# Nanobody designs against an Archaeoglobi MoaD family protein

The target is a MoaD family protein from Archaeoglobi, and the sequence used may be one domain of it.

Target sequence: MPKVKLFANFREIAGCKELEVSASKLSEIVEKLCRMYPEMKPLFEKEGYAHFAVNGKLVFDDVELKEDDVVAIFPPVSGG

Starting nanobody (VHH): EVQLVESGGGLVQPGGSLRLSCTASGMSAIYYRMGWYRQAPGNQRELAATIDLVGDTDYADSVKGRFTISRDKNTVYLQMNSLKPEDTAVYYCHLGLYLGGRPRRDYWGQGTQVTVSS

Folding the sequences together gives this model.
């Protein structure tokens, strides 16, 4: 299962730094997180806020995931 | 390229029902919201109903209890019951794509006419 690393308020909402999520696409991870943690929905809808990286590389659209992939979810760099 | 194909409009008497559908093709997004907006002659386009990635819905007050939005994959449906003359409008399918760290992209269907008249 892909490992999901959560930062900042994503981490605060989930109450954990990371978790494993069964998913084959990044959008499926987001869907499952929104079902598990409804308070995350506004963060994904906030324009320009949620950032995603897969294996350390920023992604800007849905992508397919492999079982050993590492997904990071984080806000913009502070200073806003 | 994202394309939205709408169907289901028409002419109906007051108290009647219609079901609109909209299929999105070519879409890719990390999070998204689909819905229906409507525009009556002389008015601005206004929200009727939306549904998000997890199936949570939101409705304009004027349609609550009468309209039901639902989604099956890339197809969204609007069941419109107890139709009134004031529901007469062009109904536009809307897709809001939320991308990581970038501005939201909005896509619109060409519109389907709904006319409620005796």

Numbering runs sequentially along each chain, with no antibody scheme. Every structure here, and every gain, loss or tie in binding, is computed rather than measured.

The target site spans helical residues from L26 to E45, strand residues H51 and F52, and loops around G48 and D61. It mixes hydrophobic side chains (L26, V30, C34, F44, F52, F60) with charged ones (E31, R35, K41, E45, E47, D61, D62). All edits are to the nanobody, and each round builds on the current lead, initially the starting design.

## Round 1: A29N + I30L + Y31M + G100Y

Binding by this variant is predicted to trail the current lead by far. In the lead's CDR1, the A29 backbone hydrogen-bonds to target D61, I30 rests against L26, V30, F52 and D61, and Y31 lies on V30 and F44 while hydrogen-bonding to E45. Methionine cannot replace that hydroxyl, but no reliable pose emerges, so blame cannot be divided among these edits and G100Y in CDR3.

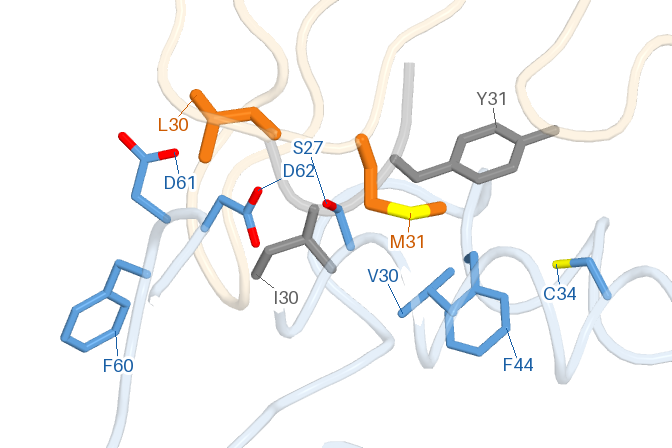
I30L and Y31M overlaid on the earlier pose near target V30, F44 and D61, with old side chains gray, new ones orange and target residues blue. Throughout, dashed lines are the polar contacts of just the one model drawn; the text follows the consensus of the predictions, so the two can differ.

## Round 2: D52Y + G101M + R102K + P103A

The predicted verdict is a severely impaired binder. Tyrosine removes the charge behind CDR2 D52's salt bridge to target K41. In CDR3, methionine may constrain G101, whose backbone bonds to A50, while the other edits alter light or nonpolar contacts with E47 and F60. The model cannot place the variant, so these explanations remain tentative.

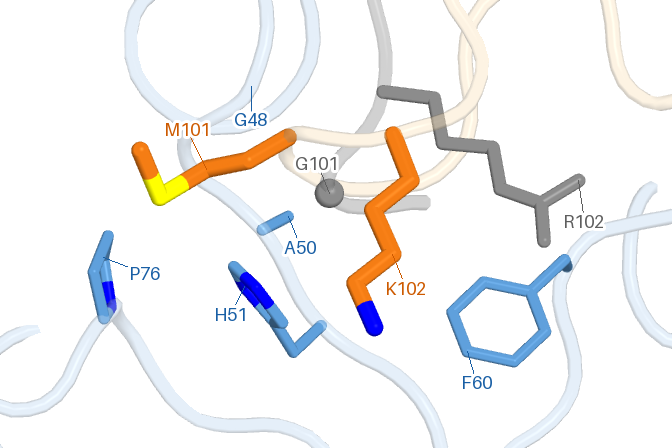
G101M and R102K near target G48, A50 and F60.

## Round 3: A29G + D52L + L53I + R102H

The modelled interaction loses much of its strength. D52 again gives up the charge that pairs with target K41, and the side chains of L53 and R102, which lie against E31 and F60, change shape. Glycine may also loosen CDR1. No dependable complex shows which change matters.

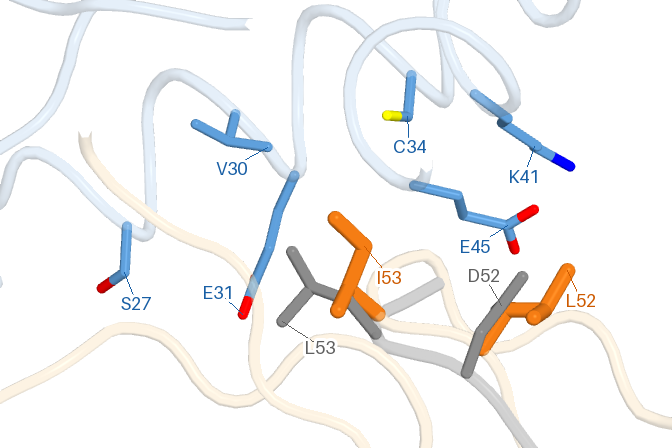
L53I and D52L near target E31, K41 and E45.

## Round 4: S28R + A29Y + I30L + V54Y

Predicted binding worsens sharply. S28 and A29 both hydrogen-bond to target D61 in the lead, and CDR2 V54 sits against E31 and R35. Much larger residues here, together with a reshaped I30, could crowd the interface, though the variant's position is too uncertain to tell.

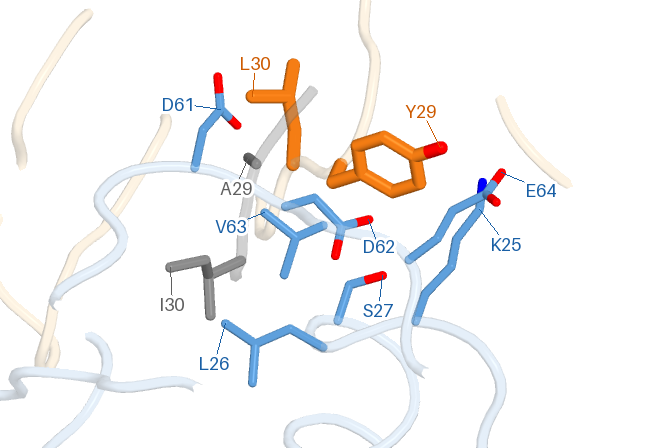
I30L and A29Y overlaid on the earlier pose near target L26, D61 and D62.

## Round 5: Y31F + L53F + V54K + Y98H

This variant is expected to bind far more weakly than the current lead. Phenylalanine lacks Y31's hydroxyl for target E45, and CDR3 Y98, which also leans on E45, becomes smaller. In CDR2, added bulk would face E31 and a positive charge would approach R35. All are plausible costs, but no trustworthy pose separates them.

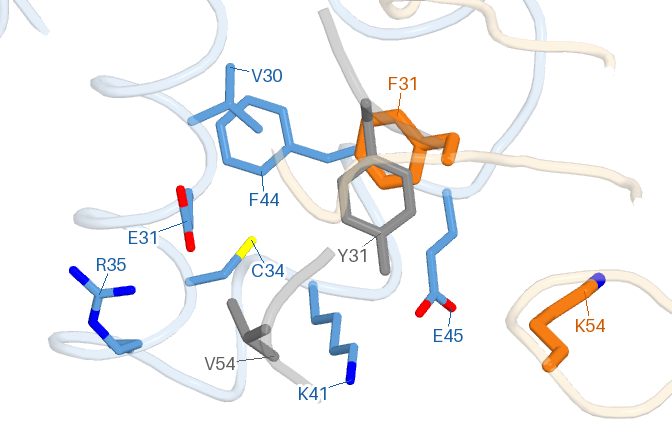
Y31F and V54K near target R35, F44 and E45.

## Round 6: G100Y

Computed binding worsens. G100 in CDR3 only grazes the target, whereas tyrosine lies against F44, A50 and F52 and hydrogen-bonds to the F44 backbone. Elsewhere, S28 and A29 lose their bonds to target D61, with S28 turning to the D62 backbone. Y31 leaves V30 and touches K41, and binder R33 comes near that lysine's like charge. The large ring seems to win its contacts by disturbing CDR1.

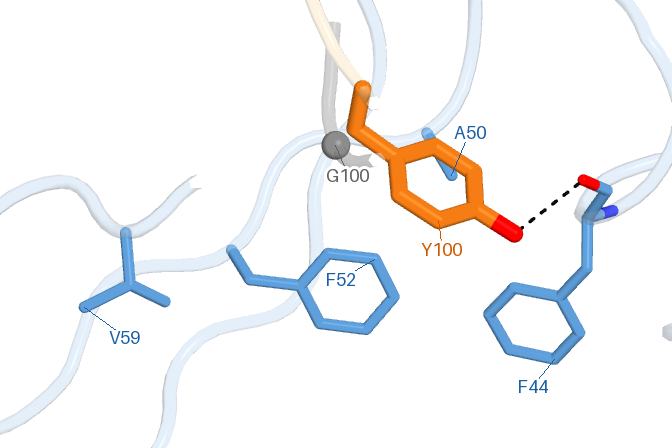
G100Y among target F44, A50, F52 and V59.

## Round 7: Y31F + R33K + D52N + D58N

The prediction is for a much poorer binder. These conservative-looking edits remove Y31's hydroxyl for target E45, alter R33's salt bridge to E45, and neutralize D52 opposite K41. D58 in CDR2 has no steady contact. Weakening several polar links together may be the cause, but the model offers no credible placement.

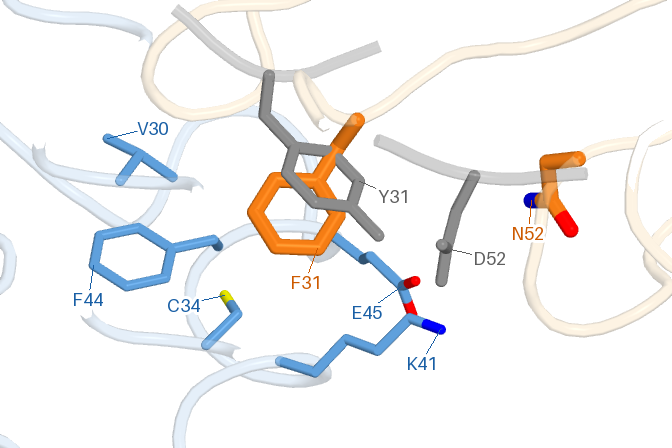
Y31F and D52N near target K41, F44 and E45.

## Round 8: R102G

The modelled interaction gains strength, and this variant becomes the current lead. CDR3 gives up arginine's contact with target F60, and the glycine backbone hydrogen-bonds to the G48 backbone. Binder R104 settles against E47, Y31 reaches C34, and D52 no longer sits close to the like-charged E45, although A29 loses its bond to D61. Glycine's flexibility probably lets the loop seat more comfortably.

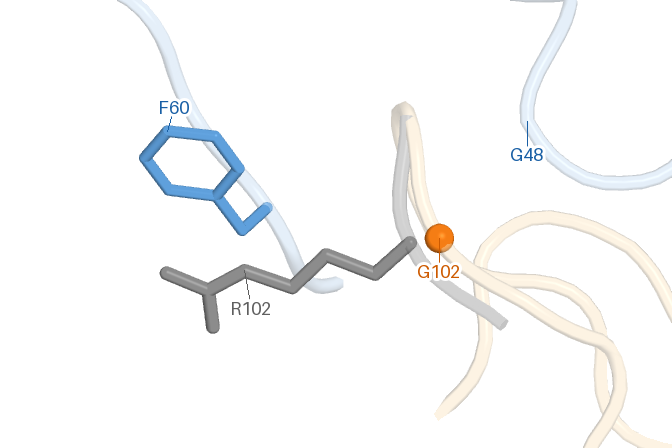
R102G near target G48 and F60.

## Round 9: R33H + L53V + G100P + R105E

Predicted binding surpasses that of the current lead, and all four edits carry forward. Proline trades G100's backbone bond with target F60, present in the latest lead, for nonpolar contact with F52 and F60. Its compact ring may suit these aromatics better than tyrosine did.

H33 replaces the E45 salt bridge with a hydrogen bond, V53 only brushes E31 and R35, and position 105 remains without a steady partner. Binder S28 now lies against D61 and bonds to the D62 backbone instead, while L99 loses touch with D61. No single edit can claim the gain.

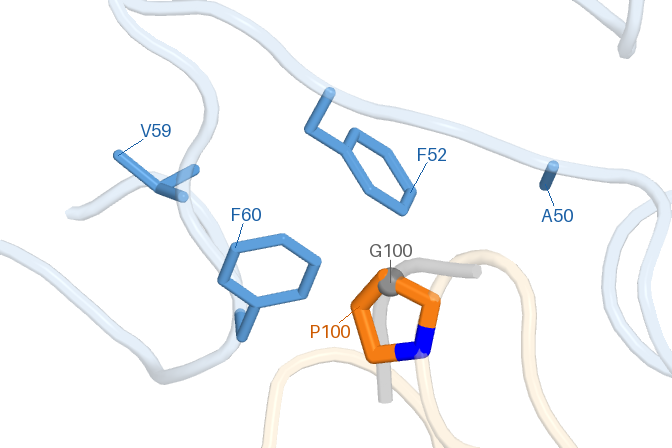
G100P near target F52, V59 and F60.

## Round 10: S28T

Computed binding holds about level, so the lead keeps serine. Threonine in CDR1 preserves the contact with target D61 and the backbone pairing with D62, while exchanging a further bond to the D62 backbone for one to D61. Either small hydroxyl residue appears to fit.

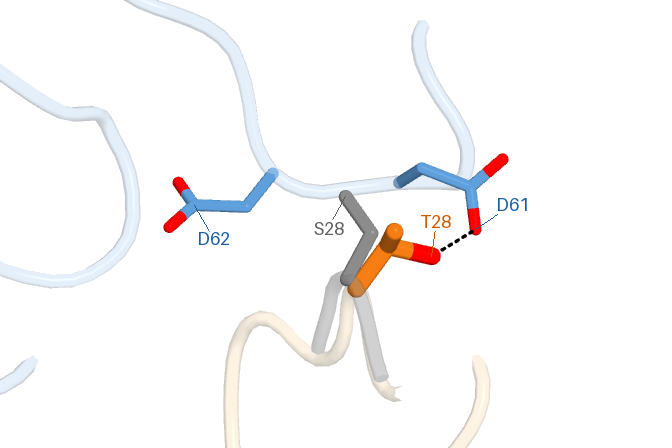
S28T beside target D61 and D62.

## Round 11: G102R

The interaction is predicted to lose strength. Arginine keeps the backbone bond to target G48, so that bond alone cannot explain glycine's advantage. It does not regain its contact with F60, and binder D52 is again close to E45. That repulsion accompanies arginine in both comparisons, suggesting that position 102 influences how CDR2 sits.

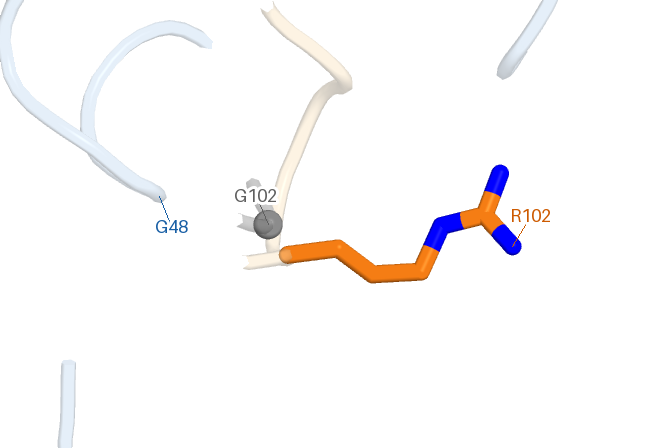
G102R beside target G48.

## Round 12: I30L + Y31L + D52E + G101N

Here the modelled verdict is a greatly weakened binder. I30 changes its branching against target L26, V30 and F52, and Y31 loses both ring and hydroxyl. Glutamate keeps D52's charge but lengthens its reach toward K41, and G101 acquires a side chain beside A50. Shape may matter as much as chemical class, though no pose is firm enough to confirm it.

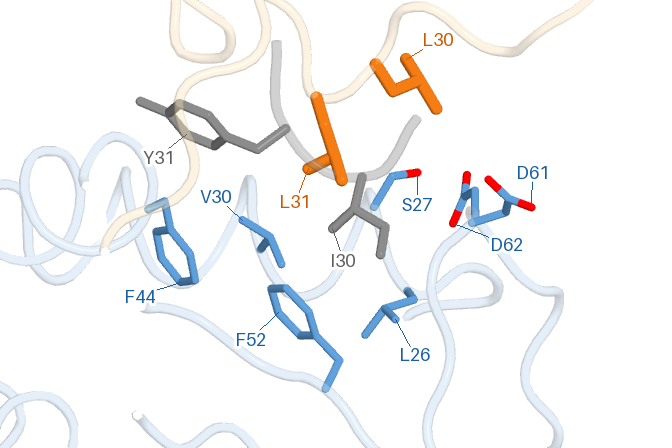
Y31L and I30L overlaid on the earlier pose near target V30, F44 and F52.

## Round 13: Y31V + V53A + G101V + G102A

Expected binding falls far behind the current lead. Valine cannot match Y31's span from target V30 to E45, and replacing both CDR3 glycines may hinder backbone pairing with A50 and G48. V53 has little contact to lose. With no settled complex, these remain inferences.

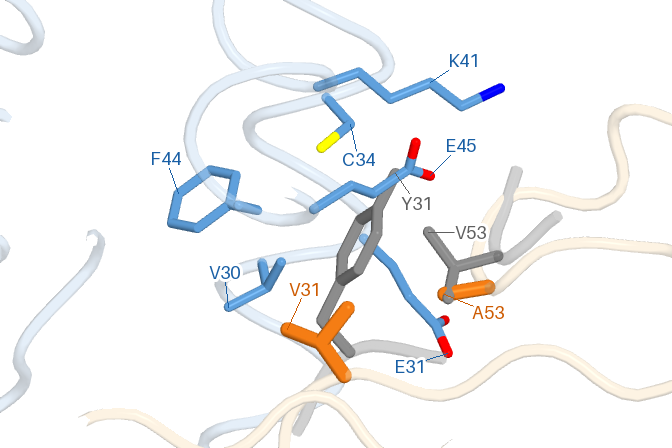
Y31V and V53A near target V30, E31 and F44.

## Round 14: D56F + Y98K + P103G + R104A

Binding drops steeply in the prediction. CDR2 loses the D56 charge that pairs with target K41, and CDR3 loses the Y98 ring against E45. P103 and R104 only skim E47, but replacing them could loosen the loop. The model finds no convincing arrangement to test these ideas.

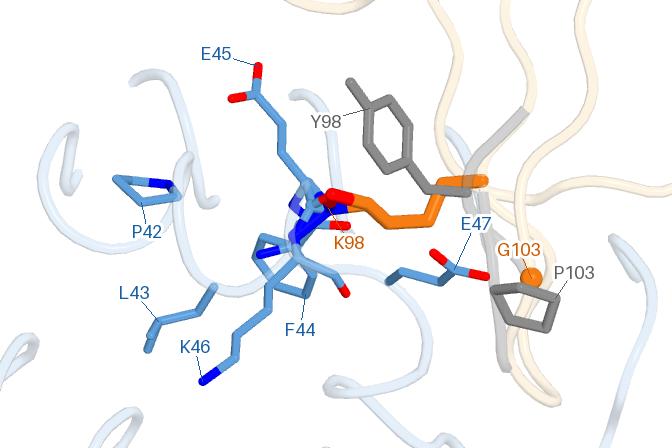
Y98K and P103G near target E45, K46 and E47.

## Round 15: D58N + G96F + P100G + G102R

The computed interaction is much weaker than the current lead's. P100G removes the ring against target F52 and F60, and G102R is already unfavorable alone. Neither D58 nor CDR3 G96 has a steady contact, though phenylalanine might crowd the loop's base. The variant cannot be reliably placed.

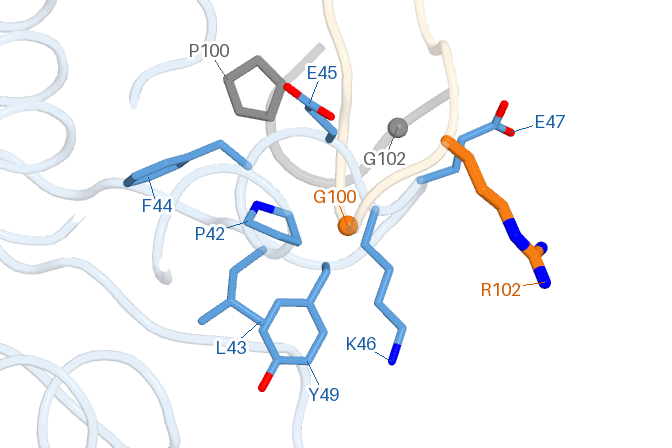
P100G and G102R overlaid on the earlier pose near target F44, E47 and Y49.

## Round 16: H33N + D58N + G96A + L99P

The predicted verdict is an improved binder, which becomes the current lead with all four edits. Asparagine keeps position 33's hydrogen bond to target E45, and binder V53 gains contact with C34. Positions 58, 96 and 99 have no steady partner before or after, so the contacts explain little. Alanine and proline may stiffen CDR3 in a useful shape, but neither is tested alone.

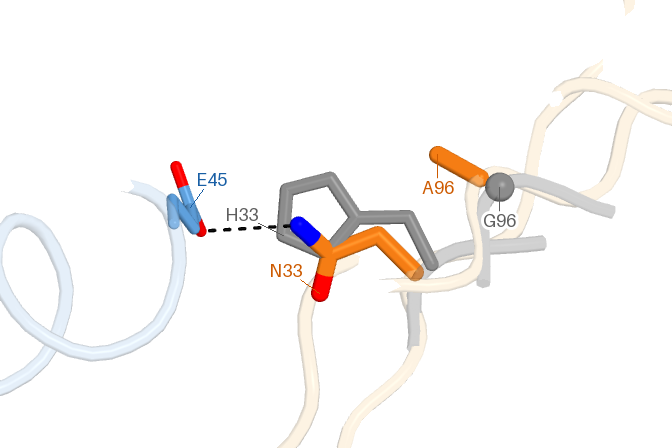
H33N and G96A, with target E45.

## Round 17: S28R + V54S + Y98N + R104I

Modelled binding trails the current lead by a wide margin. Arginine adds bulk where S28 meets target D61 and D62, while serine and asparagine reduce the surface that V54 offers C34 and R35 and that Y98 offers E45. Isoleucine removes a positive charge beside E47. No clear pose identifies a culprit.

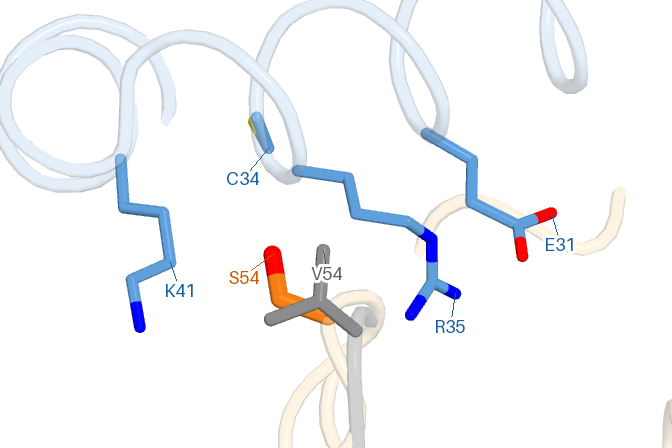
V54S overlaid on the earlier pose near target E31, C34 and R35.

## The resulting design

The best design comes from round 16 and carries R33N + L53V + D58N + G96A + L99P + G100P + R102G + R105E. It is predicted to bind far better than the start, with a confidently modelled interface.

Final sequence: EVQLVESGGGLVQPGGSLRLSCTASGMSAIYYNMGWYRQAPGNQRELAATIDVVGDTNYADSVKGRFTISRDKNTVYLQMNSLKPEDTAVYYCHLALYPPGGPREDYWGQGTQVTVSS

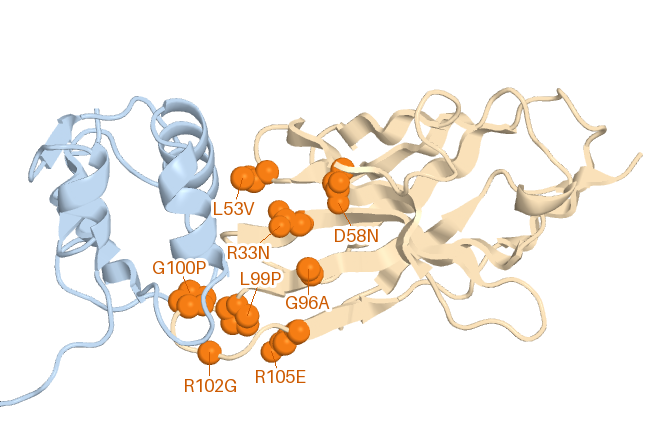
The whole final complex, with the target pale blue, the binder pale orange and side chains that differ from the start as orange spheres.

## What this target wants from a binder

In CDR1, the predictions favor a branched hydrophobe, I30, against target L26, V30 and F52, and an aromatic with a hydroxyl, Y31, spanning V30, F44 and E45. Serine or threonine suits position 28 beside D61 and D62. A neutral hydrogen-bonding residue at 33 appears sufficient for E45.

In CDR2, the favored design presents aspartates at 52 and 56 to target K41, and small hydrophobes at 53 and 54 to C34, with V54 also meeting R35. In CDR3, it places Y98 against E45, compact P100 against F52 and F60, and R104 beside E47, while glycines at 101 and 102 pair with the A50 and G48 backbones.

The clearest things to avoid are tyrosine at 100 and arginine at 102, each predicted to weaken binding on its own. Every variant that changes I30, Y31, D52, V54, D56, Y98 or G101 fares far worse, but always with several edits at once, so keeping these residues is prudent even though none is shown to be individually essential.